# Reading a Binder Interface on Glutaredoxin 2

The target is Glutaredoxin 2 from *Archaeoglobus*; the sequence shown may be one domain of it.

Target sequence: MKLIVFTKKDCPNCPYAKKIAKEVAEELGLEFEEIDIEKDLITALQYNVASTPSIALDEEVLFRGEVPTKEELKREIEKYLR

Starting binder, a 75-residue minibinder: SSKFFAKKFKTRRELRLFMKGLKKAAEEVAEEIKKSGNKDKEEAVKARVSKYTGMTEEEREEYAELLLDFVDELL

Folding the sequences together gives this model.
Amino acid sequence: MKLIVFTKKDCPNCPYAKKIAKEVAEELGLEFEEIDIEKDLITALQYNVASTPSIALDEEVLFRGEVPTKEELKREIEKYLR
Amino acid sequence: SSKFFAKKFKTRRELRLFMKGLKKAAEEVAEEIKKSGNKDKEEAVKARVSKYTGMTEEEREEYAELLLDFVDELL
């Protein structure tokens, strides 16, 4: 499973979102990817992501245009771990 | 001639994901129109597409056209 963070260049909350998502991915043994929605427009459209930061697990957007706490992110991801 | 987005997809999966995203965007725009009482579909679609700061003008026009078609089907 892959944890994806959608970012863009002028995004004040994106550095923090990347930090917590990367930490959670490491703790849960997930692959991690960052996608810049201005450089990879097609992927942003495929995920219907117009705002940043956004966080997805595989094909599902968990948080759209917001930054969860680390605990909230882990809780959402754990719903998919079986 | 060819539309910009139609040329981008090499697999059925890529196209499916694009259509899923487009349909989801259209559902959100249609709900915004219904809740706000705003009947100007073109303005609502333009507002949504304007959020994509990485689009060229051509991409913006093509995506807006696709999005408007799906929004019309939902209204």
């Amino acid at each position: 499973m892959k944890l994806i963070v959608f970012t863009k260049k002028d995004c004040p909350n994106c550095p923090y979102a990347k930090k917590i998502a990367k930490e959670v991915a490491e703790e849960l043994g997930l692959e991690f990817e960052e996608i810049d929605i201005e450089k990879d427009l097609i992927t942003a459209l495929q995920y219907n992501v117009a705002s940043t930061p956004s966080i997805a697990l595989d094909e599902e957007v968990l948080f759209r245009g917001e930054v969860p706490t680390k605990e909230e992110l882990k809780r959402e991801i754990e719903k998919y771990l079986r | 001639s060819s539309k910009f987005f139609a040329k981008k997809f090499k697999t059925r999966r890529e196209l499916r994901l694009f259509m899923k995203g487009l349909k989801k965007a259209a559902e959100e725009v249609a709900e915004e129109i219904k809740k706000s009482g705003n009947k100007d579909k073109e303005e609502a679609v333009k507002a949504r597409v304007s959020k994509y700061t990485g689009m060229t003008e051509e991409e913006r026009e093509e995506y807006a056209e696709l999005l408007l078609d799906f929004v019309d089907e939902l209204l």

Nothing here has been measured at the bench: every structure, and every effect on binding, is computed.

## 1. L to Y at position 17, E to S at position 59

Following L to Y at position 17 in helix 1 and E to S at position 59 in helix 3, the complex with the target is predicted to be much less stable, and the starting design remains the incumbent. In that design, the binder's L17 lies against the target's Q46 and E59, while the binder's own E59 rests on the target's L41. With both mutations in place the model no longer settles on a reliable arrangement, so the new contacts cannot be read. One possible reason is that tyrosine is too bulky for the place leucine fills, but the trial does not separate the two changes.

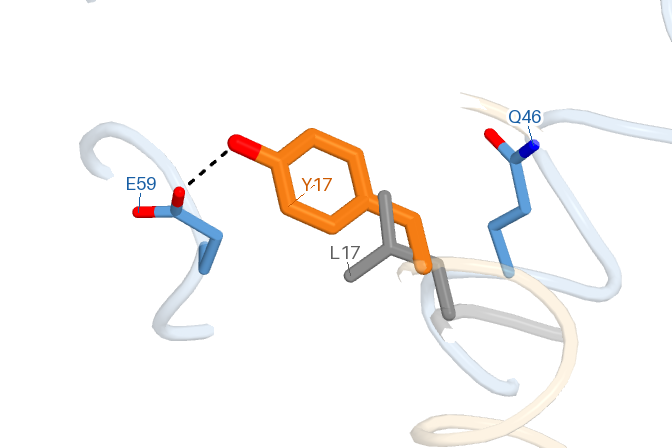
L to Y at position 17 of the binder, with the target's Q46 and E59; the old side chain is gray, the new one orange and the target's residues blue. Throughout, dashed lines are the polar contacts of just the one model drawn; only those that persist from model to model count as bonds in the text.

## 2. L to F at position 22, R to Y at position 48

The predicted binding call for L to F at position 22 in helix 1 and R to Y at position 48 in helix 2 is a loss, a plain one, and the incumbent stands. The binder's residue 22 only grazes the target's L45, as leucine or as phenylalanine. Y48 keeps the hydrogen bond that R48 makes to the target's N48, and the binder's Y52 even gains packing against the target's A44. The contacts therefore do not explain the result.

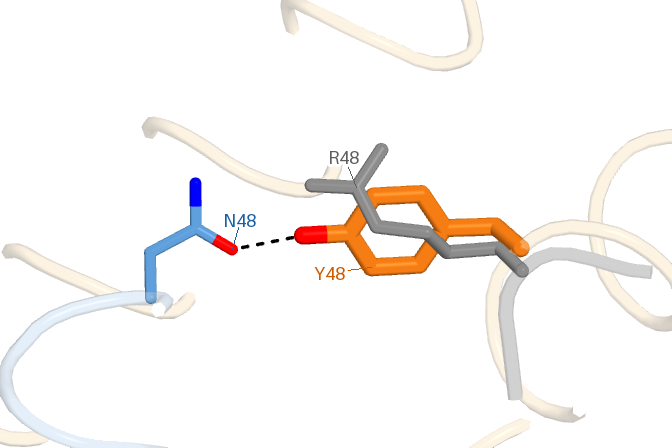
R to Y at position 48 of the binder, beside the target's N48.

## 3. F to V at position 5, E to A at position 28, E to Y at position 59

In the event of F to V at position 5 in a loop, E to A at position 28 in helix 1 and E to Y at position 59 in helix 3, affinity for the target will probably decrease, and by a large margin. The incumbent is kept. There, F5 packs against the target's I42 and L45, E28 hydrogen-bonds to the target's N48, and the binder's E59 lies on the target's L41. The variant has no dependable modelled pose. Alanine cannot make the side-chain hydrogen bond that E28 makes, which may contribute, but three changes arrive together and none can be blamed alone.

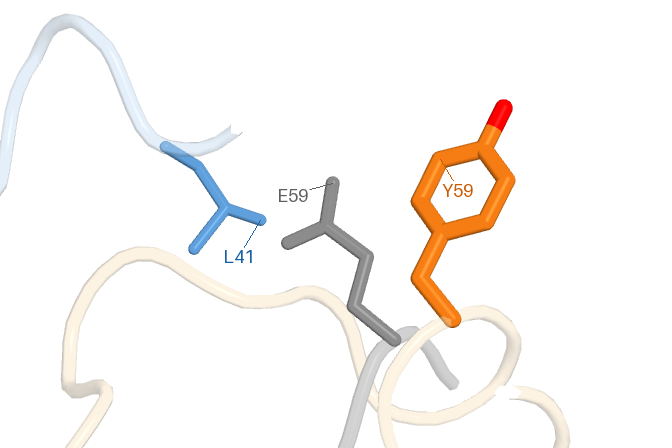
E to Y at position 59 of the binder, beside the target's L41.

## 4. E to D at position 14, K to L at position 24

Under E to D at position 14 and K to L at position 24, both in helix 1, predicted affinity for the target goes up plainly, and the pair is carried forward as the new incumbent. Residue 14 holds the target's Q46 through a hydrogen bond from the binder's backbone, so the contact survives the change of side chain. Residue 24 packs against the target's N48 both as lysine and as leucine. With the listed contacts unchanged, the source of the gain remains open.

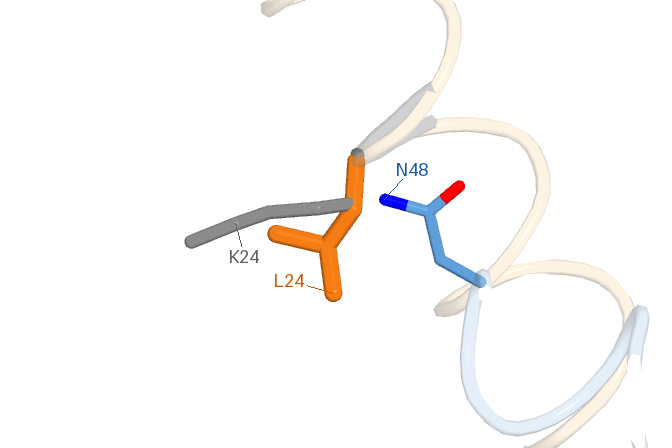
K to L at position 24 of the binder, beside the target's N48.

## 5. K to Y at position 8, L to M at position 24

Following K to Y at position 8 in a loop and L to M at position 24 in helix 1, the complex with the target is predicted to be more stable, by a plain margin. Both mutations enter the incumbent. Y8 still packs against the target's I42, and M24 still lies on the target's N48, while the neighboring F9 loses its firm packing on I42. Tyrosine's aromatic ring may suit the nonpolar I42 better than a charged lysine does, although the trial cannot divide the credit.

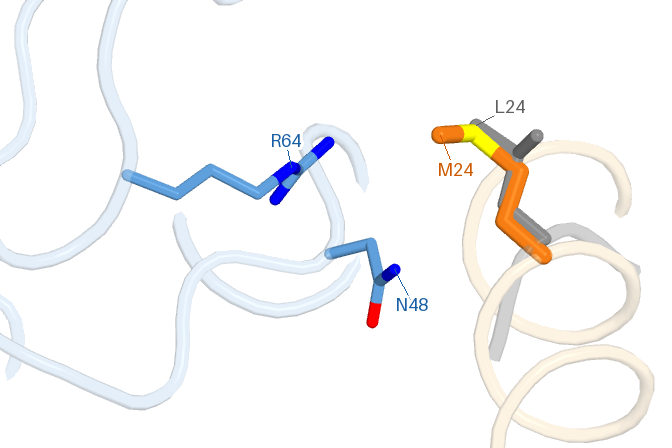
L to M at position 24 of the binder, with the target's N48 and R64.

## 6. F to W at position 18, Y to W at position 52

The predicted binding call for F to W at position 18 in helix 1 and Y to W at position 52 in a loop is a large loss, so the incumbent is unchanged. F18 packs on the target's L45; W18 manages only light touches on L45 and Q46. W52 keeps L45, V49 and A50 and adds N48, but gives up L41. Nearby, R48 loses its hydrogen bond to N48 and K51 its packing on A50. The larger tryptophan rings may be hard to accommodate here, and either one could be responsible.

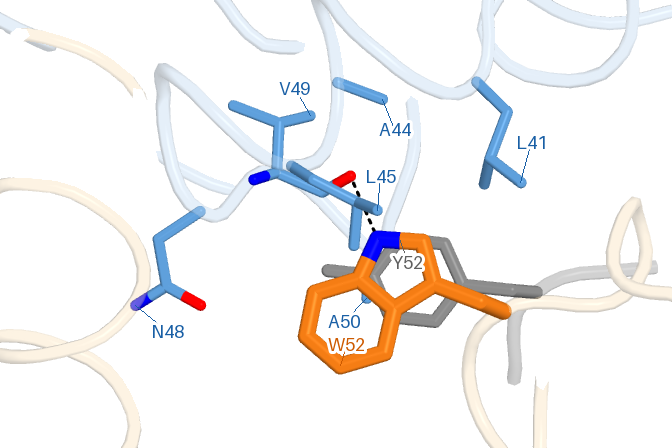
Y to W at position 52 of the binder, among the target's L41, A44, L45, N48, V49 and A50.

## 7. D to N at position 14, F to P at position 18, E to Q at position 28

In the event of D to N at position 14, F to P at position 18 and E to Q at position 28, all in helix 1, affinity for the target will probably decrease sharply. The incumbent stays, with its backbone hydrogen bond from D14 to the target's Q46, its F18 packed on L45 and its E28 hydrogen-bonded to N48. No trustworthy pose emerges for the variant. Proline generally disrupts the middle of a helix, which makes it a plausible culprit, though not an isolated one.

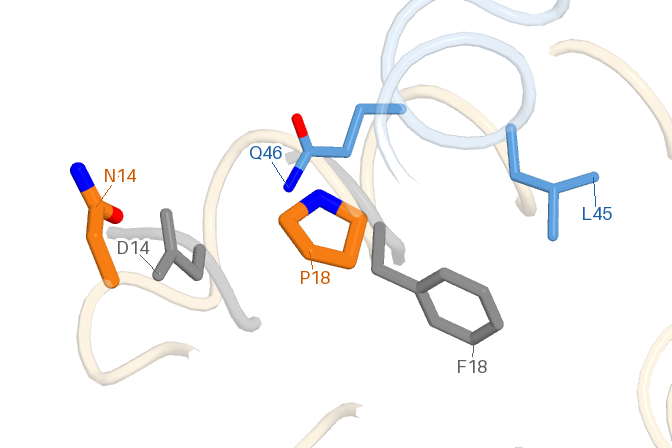
F to P at position 18 and D to N at position 14 of the binder, with the target's L45 and Q46.

## 8. F to L at position 18, K to Y at position 20, M to L at position 24

Under F to L at position 18, K to Y at position 20 and M to L at position 24, again all in helix 1, predicted affinity for the target goes down by a large margin, and the incumbent is retained. Its F18 packs on the target's L45, its K20 forms a salt bridge with the target's E60, and its M24 covers N48. The variant's pose is too uncertain to read. Tyrosine lacks the positive charge that pairs K20 with E60, a likely but unproven part of the cost. Leucine at 24 already featured in an incumbent, so it is a less obvious suspect.

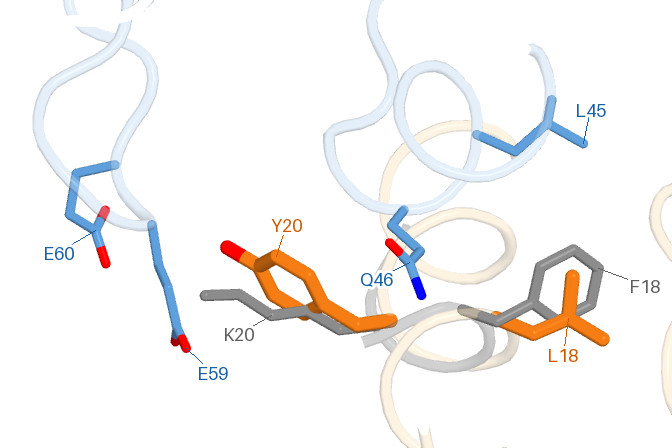
F to L at position 18 and K to Y at position 20, laid onto the earlier design's pose, with the target's L45, Q46, E59 and E60.

## 9. E to V at position 59, Y to V at position 63

Following E to V at position 59 and Y to V at position 63, both in helix 3, the complex with the target is predicted to be much less stable. The incumbent holds its place. In it, the binder's E59 lies on the target's L41 and Y63 packs against L45. The variant offers no pose firm enough to interpret. Valine is smaller than tyrosine and has no ring, so it may cover L45 poorly, but the change at 59 could matter as well.

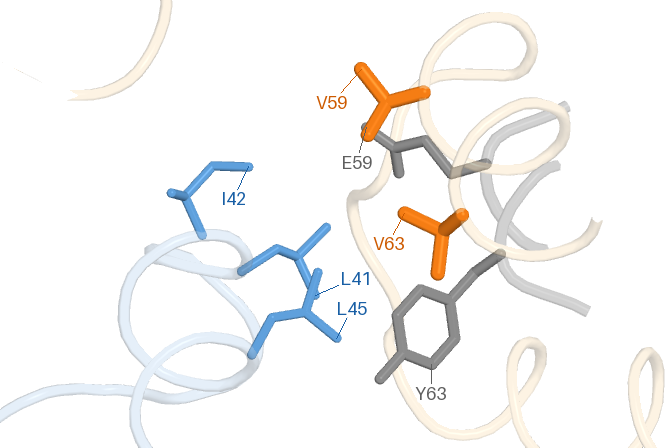
Y to V at position 63 and E to V at position 59 of the binder, with the target's L41, I42 and L45.

## 10. F to Y at position 18, G to S at position 21, M to L at position 24

The predicted binding call for F to Y at position 18, G to S at position 21 and M to L at position 24, three neighbors on helix 1, is a large loss, and the incumbent remains. There, F18 packs on the target's L45, G21 just brushes L45, Q46 and N48, and M24 lies on N48. The variant's placement is unreliable. Serine adds bulk where glycine has no side chain, which may crowd this close approach; the tyrosine is an equally open possibility.

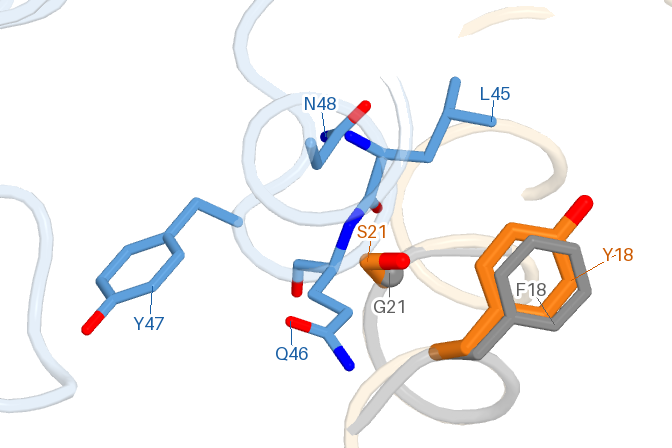
G to S at position 21 and F to Y at position 18, laid onto the earlier design's pose, with the target's L45, Q46, Y47 and N48.

## 11. F to L at position 9, M to E at position 24, R to K at position 48

In the event of F to L at position 9 in a loop, M to E at position 24 in helix 1 and R to K at position 48 in helix 2, affinity for the target will probably increase, plainly so. All three mutations join the incumbent. L9 has no lasting contact where F9 only grazed I42. E24 still packs on the target's N48, and K48 keeps the hydrogen bond to that residue. K51 loses its packing on A50, but K20 gains a hydrogen bond to the backbone of the target's E59, which may help.

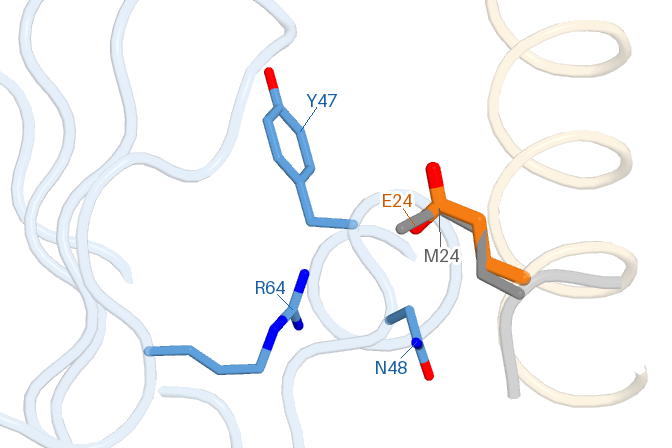
M to E at position 24 of the binder, with the target's Y47, N48 and R64.

## 12. E to Q at position 24, K to M at position 51

Under E to Q at position 24 in helix 1 and K to M at position 51 in helix 2, predicted affinity for the target holds steady, and the incumbent is not replaced. Q24 keeps its packing on the target's N48 and adds hydrogen bonds to N48 and R64. M51 packs properly on A50, which K51 only skims. These extra contacts bring no visible benefit, and the model does not show why.

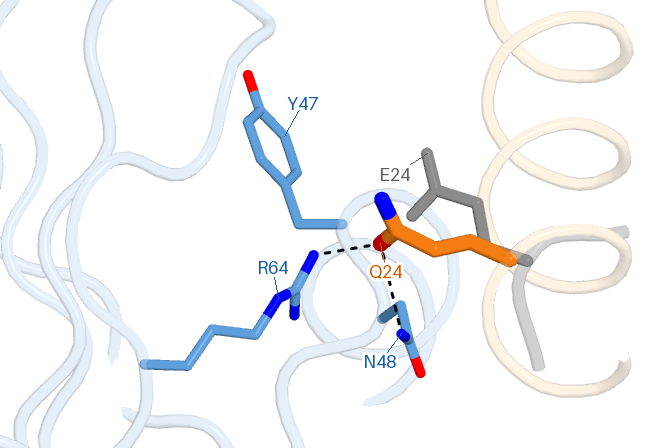
E to Q at position 24 of the binder, with the target's Y47, N48 and R64.

## 13. F to H at position 18, E to R at position 24

Following F to H at position 18 and E to R at position 24, both in helix 1, the complex with the target is predicted to be much less stable, leaving the incumbent in place. H18 loses F18's packing on L45 and merely grazes Q46. R24 keeps N48 and gains a salt bridge with the target's E60, while K20 exchanges its hydrogen bond to the backbone of the target's E59 for a salt bridge with that residue. D14's backbone bond to Q46 disappears, as does the binder E59's packing on L41. Histidine is more polar than phenylalanine and probably suits L45 less well; the new salt bridges do not make up the deficit.

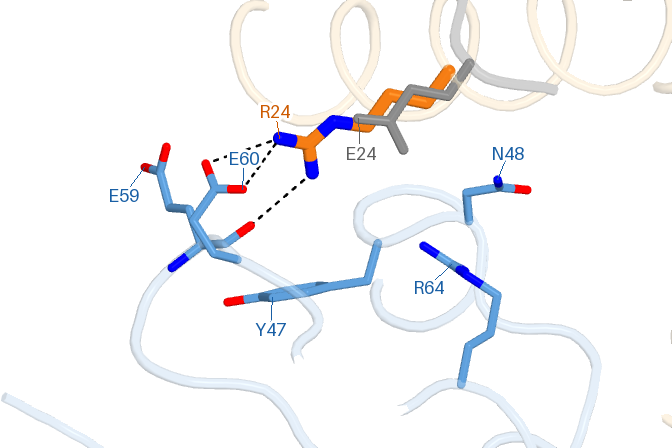
E to R at position 24 of the binder, with the target's Y47, N48, E59, E60 and R64.

## 14. E to H at position 24, E to L at position 28, T to R at position 53

The predicted binding call for E to H at position 24 and E to L at position 28 in helix 1, with T to R at position 53 in a loop, is a large loss. The incumbent stands, with E24 packed on the target's N48, E28 hydrogen-bonded to N48 and T53 hydrogen-bonded to E38. The variant's pose cannot be trusted. Leucine cannot replace E28's side-chain hydrogen bond, which may be part of the cost, but the three effects are inseparable.

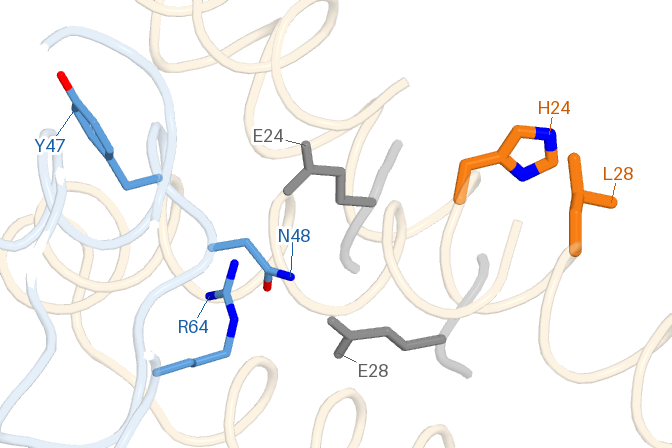
E to H at position 24 and E to L at position 28, laid onto the earlier design's pose, with the target's Y47, N48 and R64.

## 15. F to Y at position 18, Y to L at position 63

In the event of F to Y at position 18 in helix 1 and Y to L at position 63 in helix 3, affinity for the target will probably decrease by a large margin, and the incumbent is kept. Both new side chains still pack on the target's L45; the one listed loss is the binder E59's packing on L41. Tyrosine brings a polar hydroxyl to a nonpolar contact, which may count against it, but the contacts alone do not account for so large a drop.

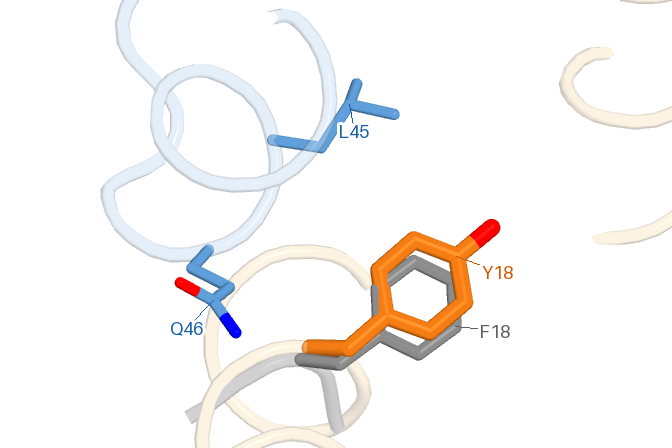
F to Y at position 18 of the binder, with the target's L45 and Q46.

## 16. K to R at position 20, K to E at position 51, Y to F at position 52

Under K to R at position 20 in helix 1, K to E at position 51 in helix 2 and Y to F at position 52 in a loop, predicted affinity for the target goes up plainly, and the trio becomes the incumbent. R20 preserves both the salt bridge with the target's E60 and the hydrogen bond to the backbone of the target's E59. E51 still only skims A50. F52 keeps L45 and A50 but drops V49, and the binder's E59 no longer packs on L41. Losing tyrosine's polar hydroxyl may suit the nonpolar L45 and A50, though the gain belongs to the trio.

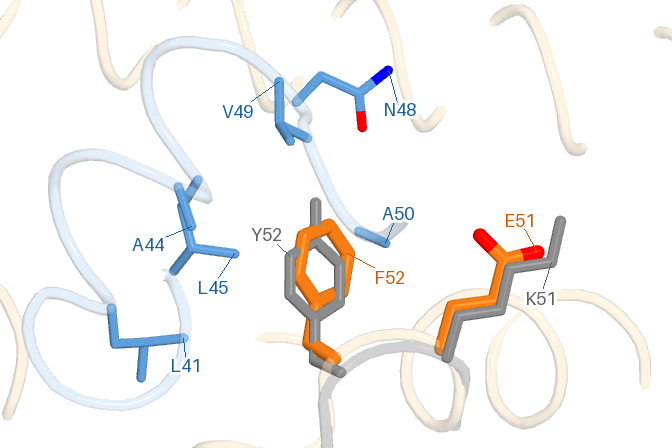
Y to F at position 52 and K to E at position 51 of the binder, with the target's L41, A44, L45, N48, V49 and A50.

## The best design

The overall best is this last incumbent, predicted to bind far better than the starting design. It carries Y8, L9, D14, R20, E24, K48, E51 and F52, and in its modelled complex E24 also forms a salt bridge with the target's R64.

Final binder sequence: SSKFFAKYLKTRRDLRLFMRGLKEAAEEVAEEIKKSGNKDKEEAVKAKVSEFTGMTEEEREEYAELLLDFVDELL

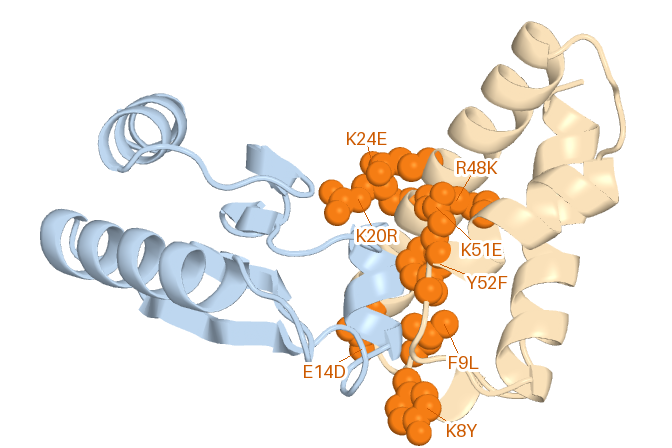
The whole final complex, with the target in pale blue, the binder in pale orange and the side chains that differ from the start as orange spheres.

## What this target wants from a binder

The predictions favor a nonpolar, largely aromatic patch over the target's L45, framed by polar and charged contacts. Phenylalanine at position 18 is the clearest preference: every combination that replaces it, with W, P, L, Y or H, is predicted to lose heavily, although never as a lone change. Y63 looks similar, since V and L both appear in large losses. At 52, tyrosine and phenylalanine both serve, while tryptophan appears only in a losing pair.

Around this patch, position 20 wants a positive charge facing the target's E59 and E60, and lysine or arginine supplies it. E28, which reaches N48, is best left alone, as A, Q and L all occur in heavily losing combinations. Position 48 accepts arginine or lysine; tyrosine is doubtful. Position 24 is forgiving: K, L, M, E and Q all appear in incumbents or in an equal variant, so the losses involving R and H there may stem from their partners.

The binder's E59 is harder to judge. Its replacements all fall in losing combinations, yet the best design manages without its packing on L41. More broadly, contacts alone are an imperfect guide: extra ones can bring no predicted gain, and a gain can come with some lost. Because no trial tests a mutation by itself, each of these preferences is a sound place to start and still needs testing singly.